Engineer: The binder covers a helix and neighbouring loop on a phosphopantetheine-binding protein from Terasakiella pusilla, where exposed hydrophobic side chains lie beside a run of acidic ones.

Target: MTKQMTREEVTEFLFSKEWVPGVTLDESSLDKTFSEVGLDSLDLLNVIVEFEDELEIDIDINGEENISTLNNVIDLILRIQADPKIQQVG

Starting nanobody: QVQLVESGGGLVQAGGSLRLSCAASGFTRPVRLMYWYRQAPGKEREWVAAIHIRLGITEYADSVKGRFTISRDNAKNTVYLQMNSLKPEDTAVYYCYVYQGRDYWGQGTQVTVSA

Predicted starting complex, target first:
């Protein structure tokens, strides 16, 4: 079976991980920018890679102009897992 | 068996350049992020650069931004660190690193930058 997550599951995955020591993510974090929640651009890459590993898919963030908040990341992950062909390995 | 093998270190004068290589083998799942770290004598190991292997997205520590370039050759499972405008402060053992369920470190390659 192809591994997939609901929006709730993606959100809980984000909340369950300690991406940066001392930074806790919750519902109030979702519409804040990465900088506002204490995440840098390397942290964003780590988030993306953890989802790539968990879902066993490729997530292409190149060319994505609307990825500045955690909700934007969640939206991207949900879109990509529904249509892996759009994000071809490459 | 998993291996990360660094090469390309050496002695160079300040202002010079070196190119480090890290060859990865033995991983059963795709390597998605590869990192360079360095450790100078008496100091803690510090992050230098990272690259997403498939996407080519790169990140750099502020201390090396504009001087170092990380790149990859996916056909060879190899990541490079081009180090330009080297300073004595860049003297360190340079390690490549992958996380895949656990930490994987290379043996390190010595870079020495003389005044």
């Amino acid at each position: 079976m192809t591994k997939q997550m609901t929006r709730e599951e993606v959100t809980e995955f984000l909340f369950s991980k300690e991406w940066v020591p001392g930074v806790t993510l919750d519902e109030s974090s979702l519409d804040k920018t990465f900088s506002e929640v204490g995440l840098d651009s390397l942290d964003l890459l780590n988030v993306i890679v953890e989802f790539e590993d968990e879902l066993e898919i490729d997530i292409d963030i190149n060319g994505e102009e609307n990825i500045s908040t955690l909700n934007n990341v969640i939206d991207l992950i949900l879109r990509i897992q529904a249509d892996p062909k759009i994000q071809q390995v490459g | 068996q998993v291996q990360l093998v660094e090469s390309g270190g050496g002695l160079v004068q300040a202002g010079g350049s070196l190119r480090l290589s890290c060859a990865a083998s033995g991983f059963t799942r795709p390597v998605r992020l590869m990192y360079w770290y360095r450790q100078a004598p008496g100091k803690e190991r510090e992050w230098v650069a990272a690259i997403h292997i498939r996407l080519g997205i790169t990140e750099y520590a502020d201390s090396v931004k504009g001087r170092f370039t990380i790149s990859r050759d996916n056909a060879k499972n190899t990541v490079y660190l081009q180090m330009n405008s080297l300073k004595p402060e860049d003297t360190a053992v340079y390690y490549c690193y992958v996380y895949q369920g656990r930490d994987y470190w290379g043996q390190g390659t010595q870079v020495t930058v003389s005044a």

Numbering is sequential along each chain, with no antibody scheme. What kind of evidence do we have?

Analyst: Every structure and outcome here is a computer prediction, with binding judged by a model's score for the interface and nothing measured.

Engineer: Begin with I57P, in the nanobody's CDR2.

Analyst: Predicted affinity is lower. Binder I57 rests against target L45, I61 and N62, and with proline the model cannot place the nanobody reliably. Proline probably reaches less far and constrains the backbone. The starting design remains the incumbent, our best so far.

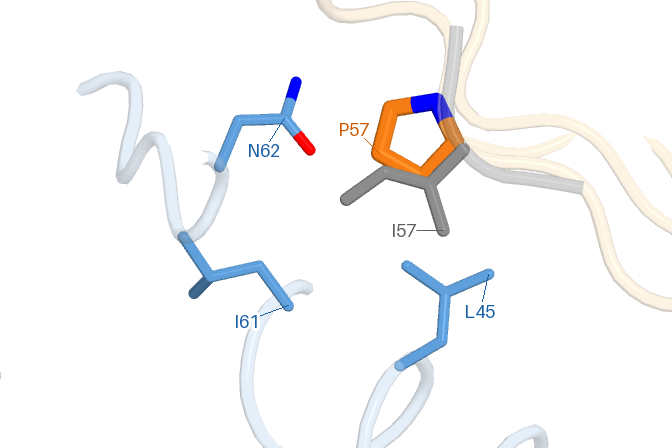
I57P beside target L45, I61 and N62, with the old side chain gray, the new one orange and target residues blue. Only one of the repeated predictions is pictured each time, with dashes for its possible hydrogen bonds; a bond that most other predictions lack is treated as absent in the text.

Engineer: What about L55M in CDR2 with Q100S in CDR3?

Analyst: This mutant is predicted to bind more tightly and becomes the incumbent. Like the leucine, M55 touches target D60 and makes a backbone hydrogen bond to N62, but it also reaches I61. Neither glutamine nor serine at binder position 100 holds a lasting contact. Methionine's longer, flexible chain may help, though the pair cannot be separated.

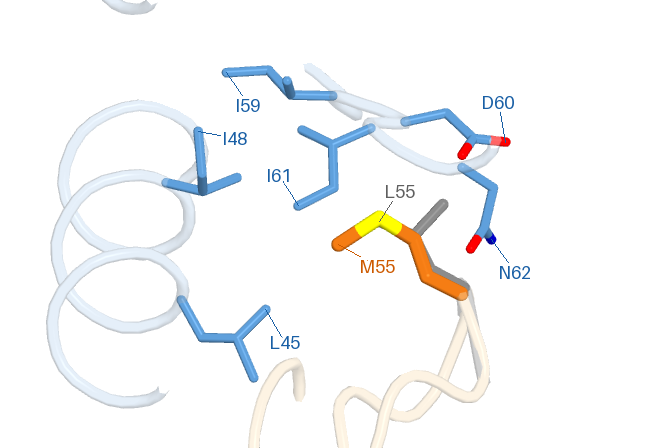
L55M with target L45, I48 and I59 through N62.

Engineer: And R54T, also in CDR2?

Analyst: It is inferior by the score. Binder R54 lies against target D58 and forms a salt bridge with it, whereas threonine only grazes that residue. A short, neutral side chain apparently cannot replace the charge pair, so arginine stays.

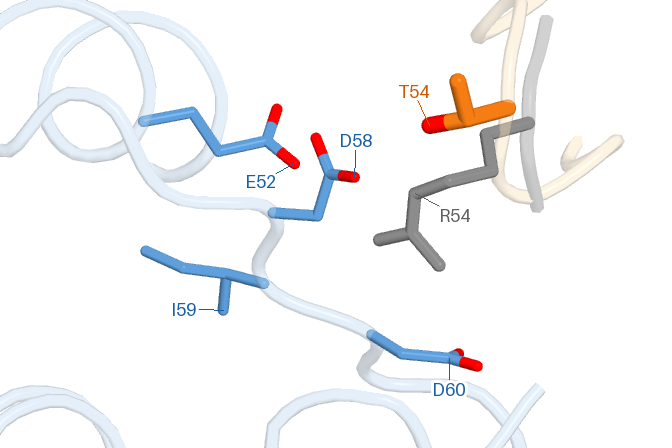
R54T with target E52, D58, I59 and D60.

Engineer: How does L33Y fare, in CDR1?

Analyst: Predicted affinity is far lower. Binder L33 sits against L45, N46 and V49 on the target helix, and the tyrosine mutant has no dependable placement. I infer that the ring is too bulky for that space.

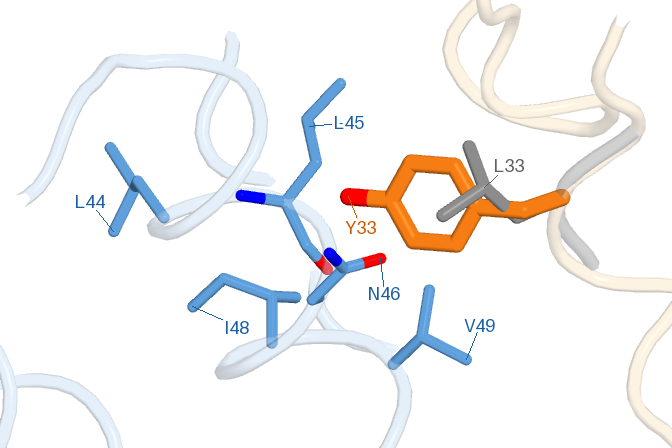
L33Y laid onto the earlier design's pose, with target L44, L45, N46, I48 and V49.

Engineer: Take R32I in CDR1 together with I57N.

Analyst: The pair is predicted to bind much more weakly. In the incumbent, R32 lies against target V49 and E52, forms salt bridges with E52, D53 and D58, and hydrogen bonds to the backbone of the target's own I57. Isoleucine offers none of that polar chemistry, while asparagine puts a polar group where the binder met target L45 and I61. No convincing complex emerges, and either mutation could be responsible.

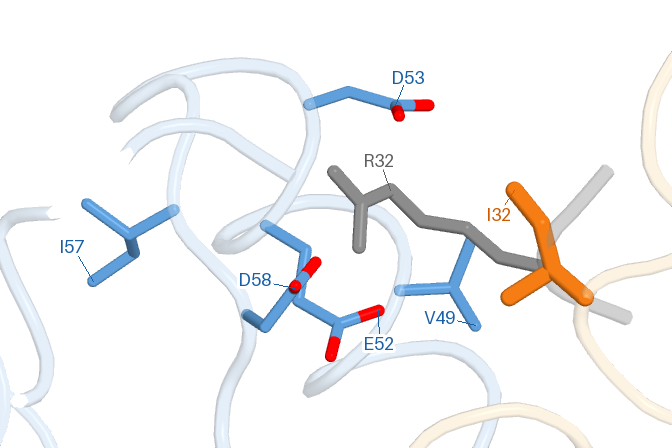
R32I with target V49, E52, D53, I57 and D58.

Engineer: What does H52F do in CDR2?

Analyst: It is far inferior by the score. Binder H52 hydrogen bonds to target E52, which phenylalanine cannot do. The model finds no settled arrangement, so I cannot tell whether the missing bond or the larger ring matters more in this setting.

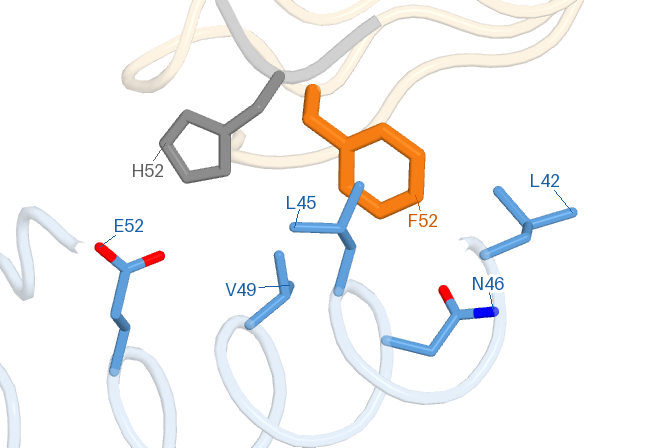
H52F with target L42, L45, N46, V49 and E52.

Engineer: Suppose we combine R32K with I53Y in CDR2.

Analyst: Predicted affinity is much lower. Lysine keeps the charge that faces the target's acidic cluster, and binder I53 had no persistent contact to lose, yet the mutant's placement is uncertain. This pair alone cannot tell us which mutation does the harm.

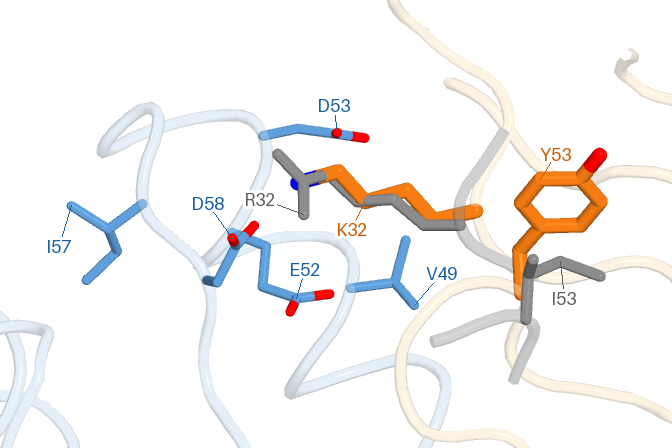
R32K and I53Y, with target V49, E52, D53, I57 and D58.

Engineer: Then R32K by itself?

Analyst: It is predicted to bind more weakly than the incumbent, though less drastically than the pair, which suggests I53Y added harm. K32 still touches target V49 and E52 and pairs with D53, but loses the bridges to E52 and D58 and the backbone hydrogen bond. Arginine's broad guanidinium group seems better able to serve several partners in this arrangement.

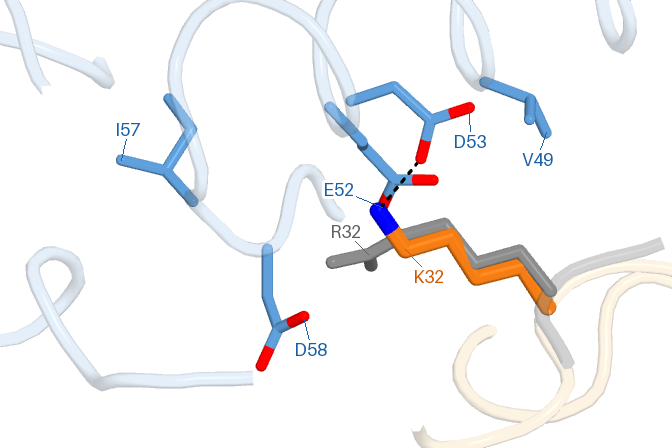
R32K with target V49, E52, D53, I57 and D58.

Engineer: What happens with Y99L in CDR3?

Analyst: Predicted affinity is essentially unchanged. Tyrosine and leucine both only brush target E50, so there is little to lose or gain. The incumbent keeps its tyrosine.

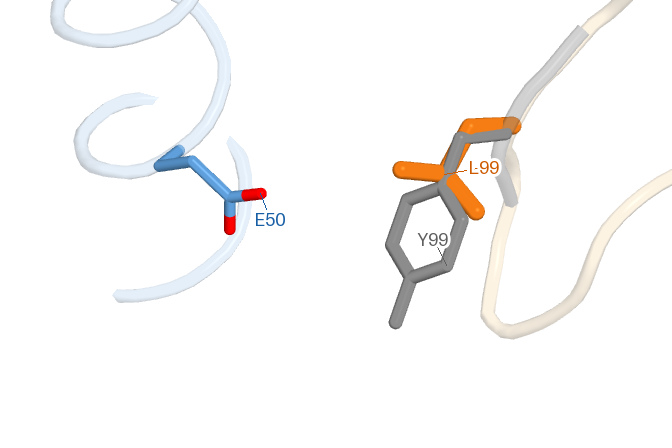
Y99L with target E50.

Engineer: And Y35A, at the end of CDR1?

Analyst: The score is about level, and the incumbent stands. Binder Y35 touches target L42 and hydrogen bonds to N46, and alanine does neither. Meanwhile binder E59 gains contact with target L45, and binder Y99 with V49, which may compensate.

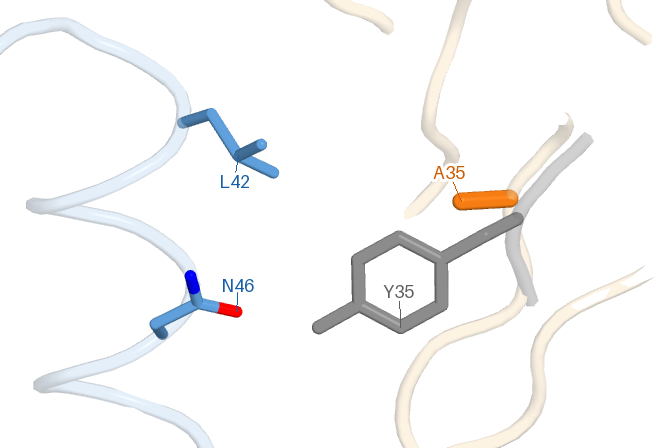
Y35A with target L42 and N46.

Engineer: Consider H52F paired with R102G in CDR3.

Analyst: This mutant is inferior by the score. F52 exchanges the hydrogen bond to target E52 for packing against L42, L45 and V49. Binder M55 moves from target D60 to L45, and Y99 picks up E50 and D53, but binder L33 loses L45 and R32 loses its bridge to D53. The ring may be competing with L33 for the helix. Binder position 102 has no stable contact either way, so the contacts don't explain why this is milder than H52F alone.

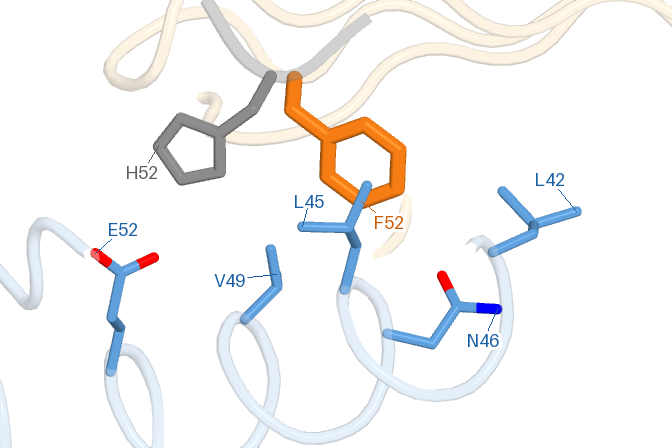
H52F with target L42, L45, N46, V49 and E52.

Engineer: How about R32N and L33E together?

Analyst: They are predicted to bind far more weakly, with no trustworthy complex. Asparagine removes the positive charge facing the target's acids, and glutamate brings a negative one to target L45 and V49. Both look unfavorable, but their shares are unknown.

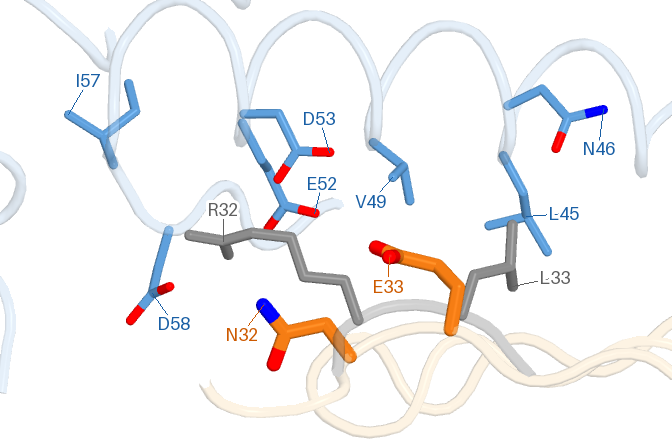
R32N and L33E laid onto the earlier design's pose, with target L45, N46, V49, E52, D53, I57 and D58.

Engineer: What about L33A?

Analyst: Predicted affinity is higher, making this the new incumbent. Alanine just skims target V49, where leucine covered L45, N46 and V49. Binder R29 gains a salt bridge to target D53, Y99 also meets D53, and H52 settles against E52. Against that, R32 loses its bridges to E52 and D53, and binder I57 leaves target L45. The contacts alone don't show a clear gain, but a small side chain may let the loops seat more comfortably, which would fit the tyrosine result.

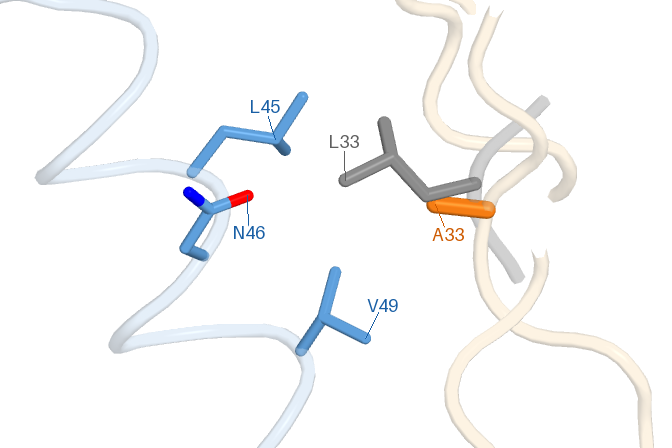
L33A with target L45, N46 and V49.

Engineer: With A33 in place, how does R32K compare?

Analyst: Predicted affinity is about the same, so arginine stays. R32 now has a smaller role, touching target E52, pairing with D58 and bonding to the backbone of target I57, and lysine reproduces all of it. Elsewhere, binder R29 reaches target E56 and Y99 hydrogen bonds to E54, while binder I57 loses N62. Lysine seems adequate when fewer acids need a partner.

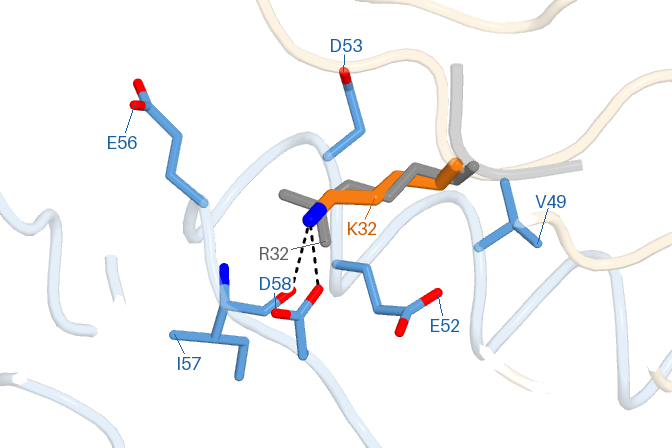
R32K with target V49, E52, D53, E56, I57 and D58.

Engineer: And H52F on this incumbent?

Analyst: It is superior by the score and takes over as incumbent. Histidine touched target L45 and E52 and hydrogen bonded to E52, whereas phenylalanine spreads across L42, L45, N46 and V49. Binder R32 regains its bridge to E52, and M55 leaves target D60, I61 and N62 for L45. The gain comes despite binder R29 nearing the like-charged target K3. Only L33A distinguishes this from the earlier lone H52F mutant, so I infer that alanine makes room for the ring on the hydrophobic patch.

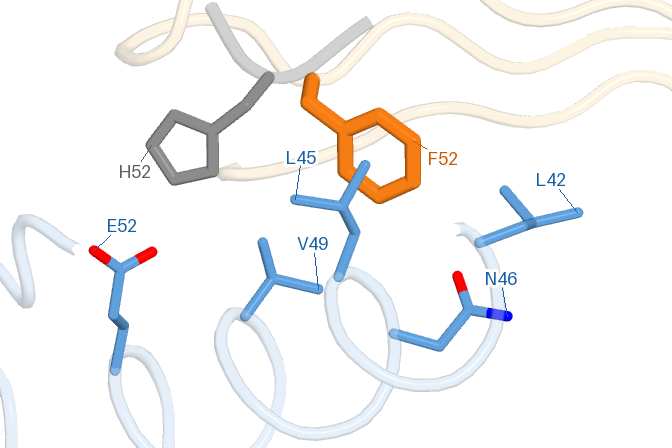
H52F with target L42, L45, N46, V49 and E52.

Engineer: What follows from A33L with F52Y?

Analyst: Predicted affinity is far lower. The nanobody shifts, with L33 back on target L45 and V49, while Y52 touches V49 and hydrogen bonds to E52 but gives up L42, L45 and N46. Binder M55 returns to target D60 and I61 and R32 bridges to D53, but R32 loses its backbone bond and Y35 packs less on N46. This fits crowding between binder positions 33 and 52, although the added hydroxyl could also contribute.

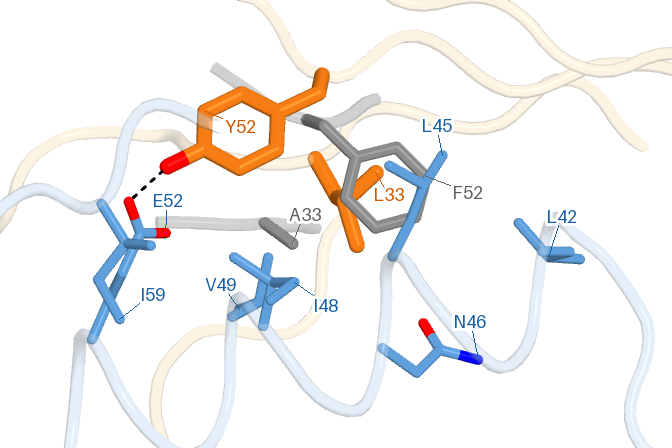
F52Y and A33L with target L42, L45, N46, I48, V49, E52 and I59.

Engineer: How does Y35D do?

Analyst: It is predicted to bind much more weakly. Binder Y35 leans on target N46 and hydrogen bonds to it, and with aspartate the model has no firm placement. Since alanine was tolerated earlier, a negative charge near this acidic target may be the trouble, though the ring could also matter more beside F52.

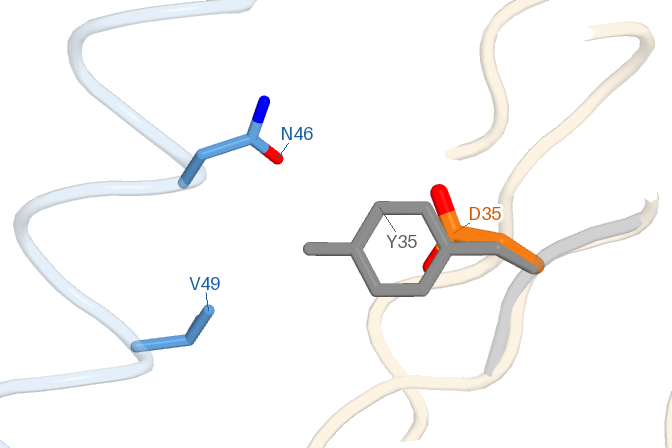
Y35D laid onto the earlier design's pose, with target N46 and V49.

Engineer: Take R29P in CDR1 with E59S in CDR2.

Analyst: That mutant is greatly inferior by the score and yields no reliable complex. Binder R29 pairs with target D53 despite sitting near K3, and binder E59 rests on target L42. Proline removes the charge and may distort the loop, while serine shortens the reach to L42. I cannot apportion the loss.

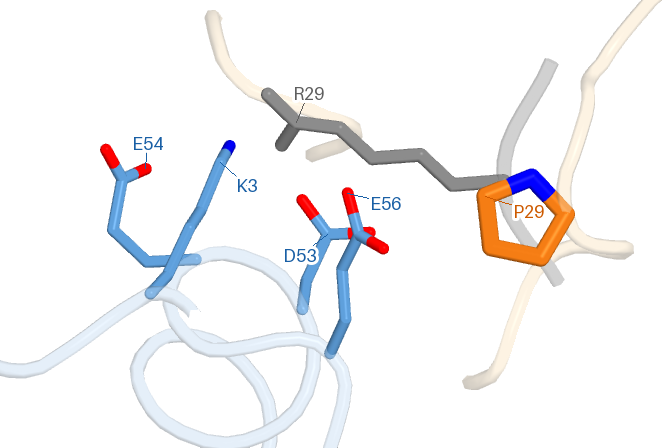
R29P with target K3, D53, E54 and E56.

Engineer: And S100P in CDR3?

Analyst: Predicted affinity hardly moves, so serine stays. In the incumbent, S100 hydrogen bonds to target D53, and proline packs against that residue instead. Binder M55 and I57 regain target I61, M55 bonds to N62 again, and R29 moves away from K3. However, R32 loses its bridge to E52 and Y35 its packing on N46. These trades appear to cancel.

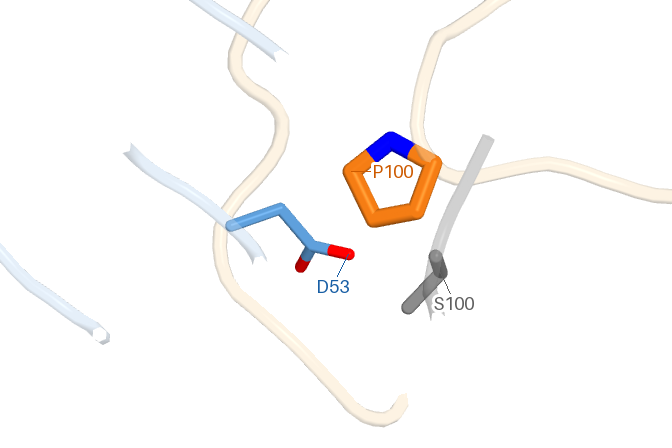
S100P with target D53.

Engineer: Which design is best overall?

Analyst: The one carrying L33A, H52F, L55M and Q100S. It is predicted to bind far more tightly than the start, with moderate confidence in the modelled interface.

Its sequence: QVQLVESGGGLVQAGGSLRLSCAASGFTRPVRAMYWYRQAPGKEREWVAAIFIRMGITEYADSVKGRFTISRDNAKNTVYLQMNSLKPEDTAVYYCYVYSGRDYWGQGTQVTVSA

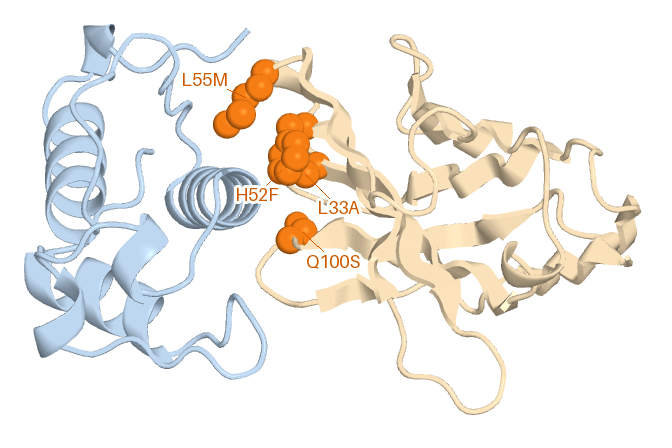
The final complex, with the target pale blue, the binder pale orange and side chains that differ from the start as orange spheres.

Engineer: So what does this target want from a binder?

Analyst: The predictions favor hydrophobic cover for target L42, L45, I48 and V49, centred on phenylalanine at binder position 52 with a small residue at 33. Binder W47, M55, I57 and E59 surround that patch, and Y35 meets target N46.

For target E52, D53 and D58, they favor long, positive side chains at binder positions 32 and 54, with R29 alongside. Binder Y99, S100 and G101 add hydrogen bonds to target D53 and E54, though 99 and 100 each tolerated a substitution.

They disfavor bulk at binder position 33, especially beside an aromatic ring at 52, along with aspartate at 35, proline at 57 and a short, neutral residue at 54. Positions 33 and 52 are best chosen together, because the same phenylalanine lowers predicted affinity beside leucine and raises it beside alanine.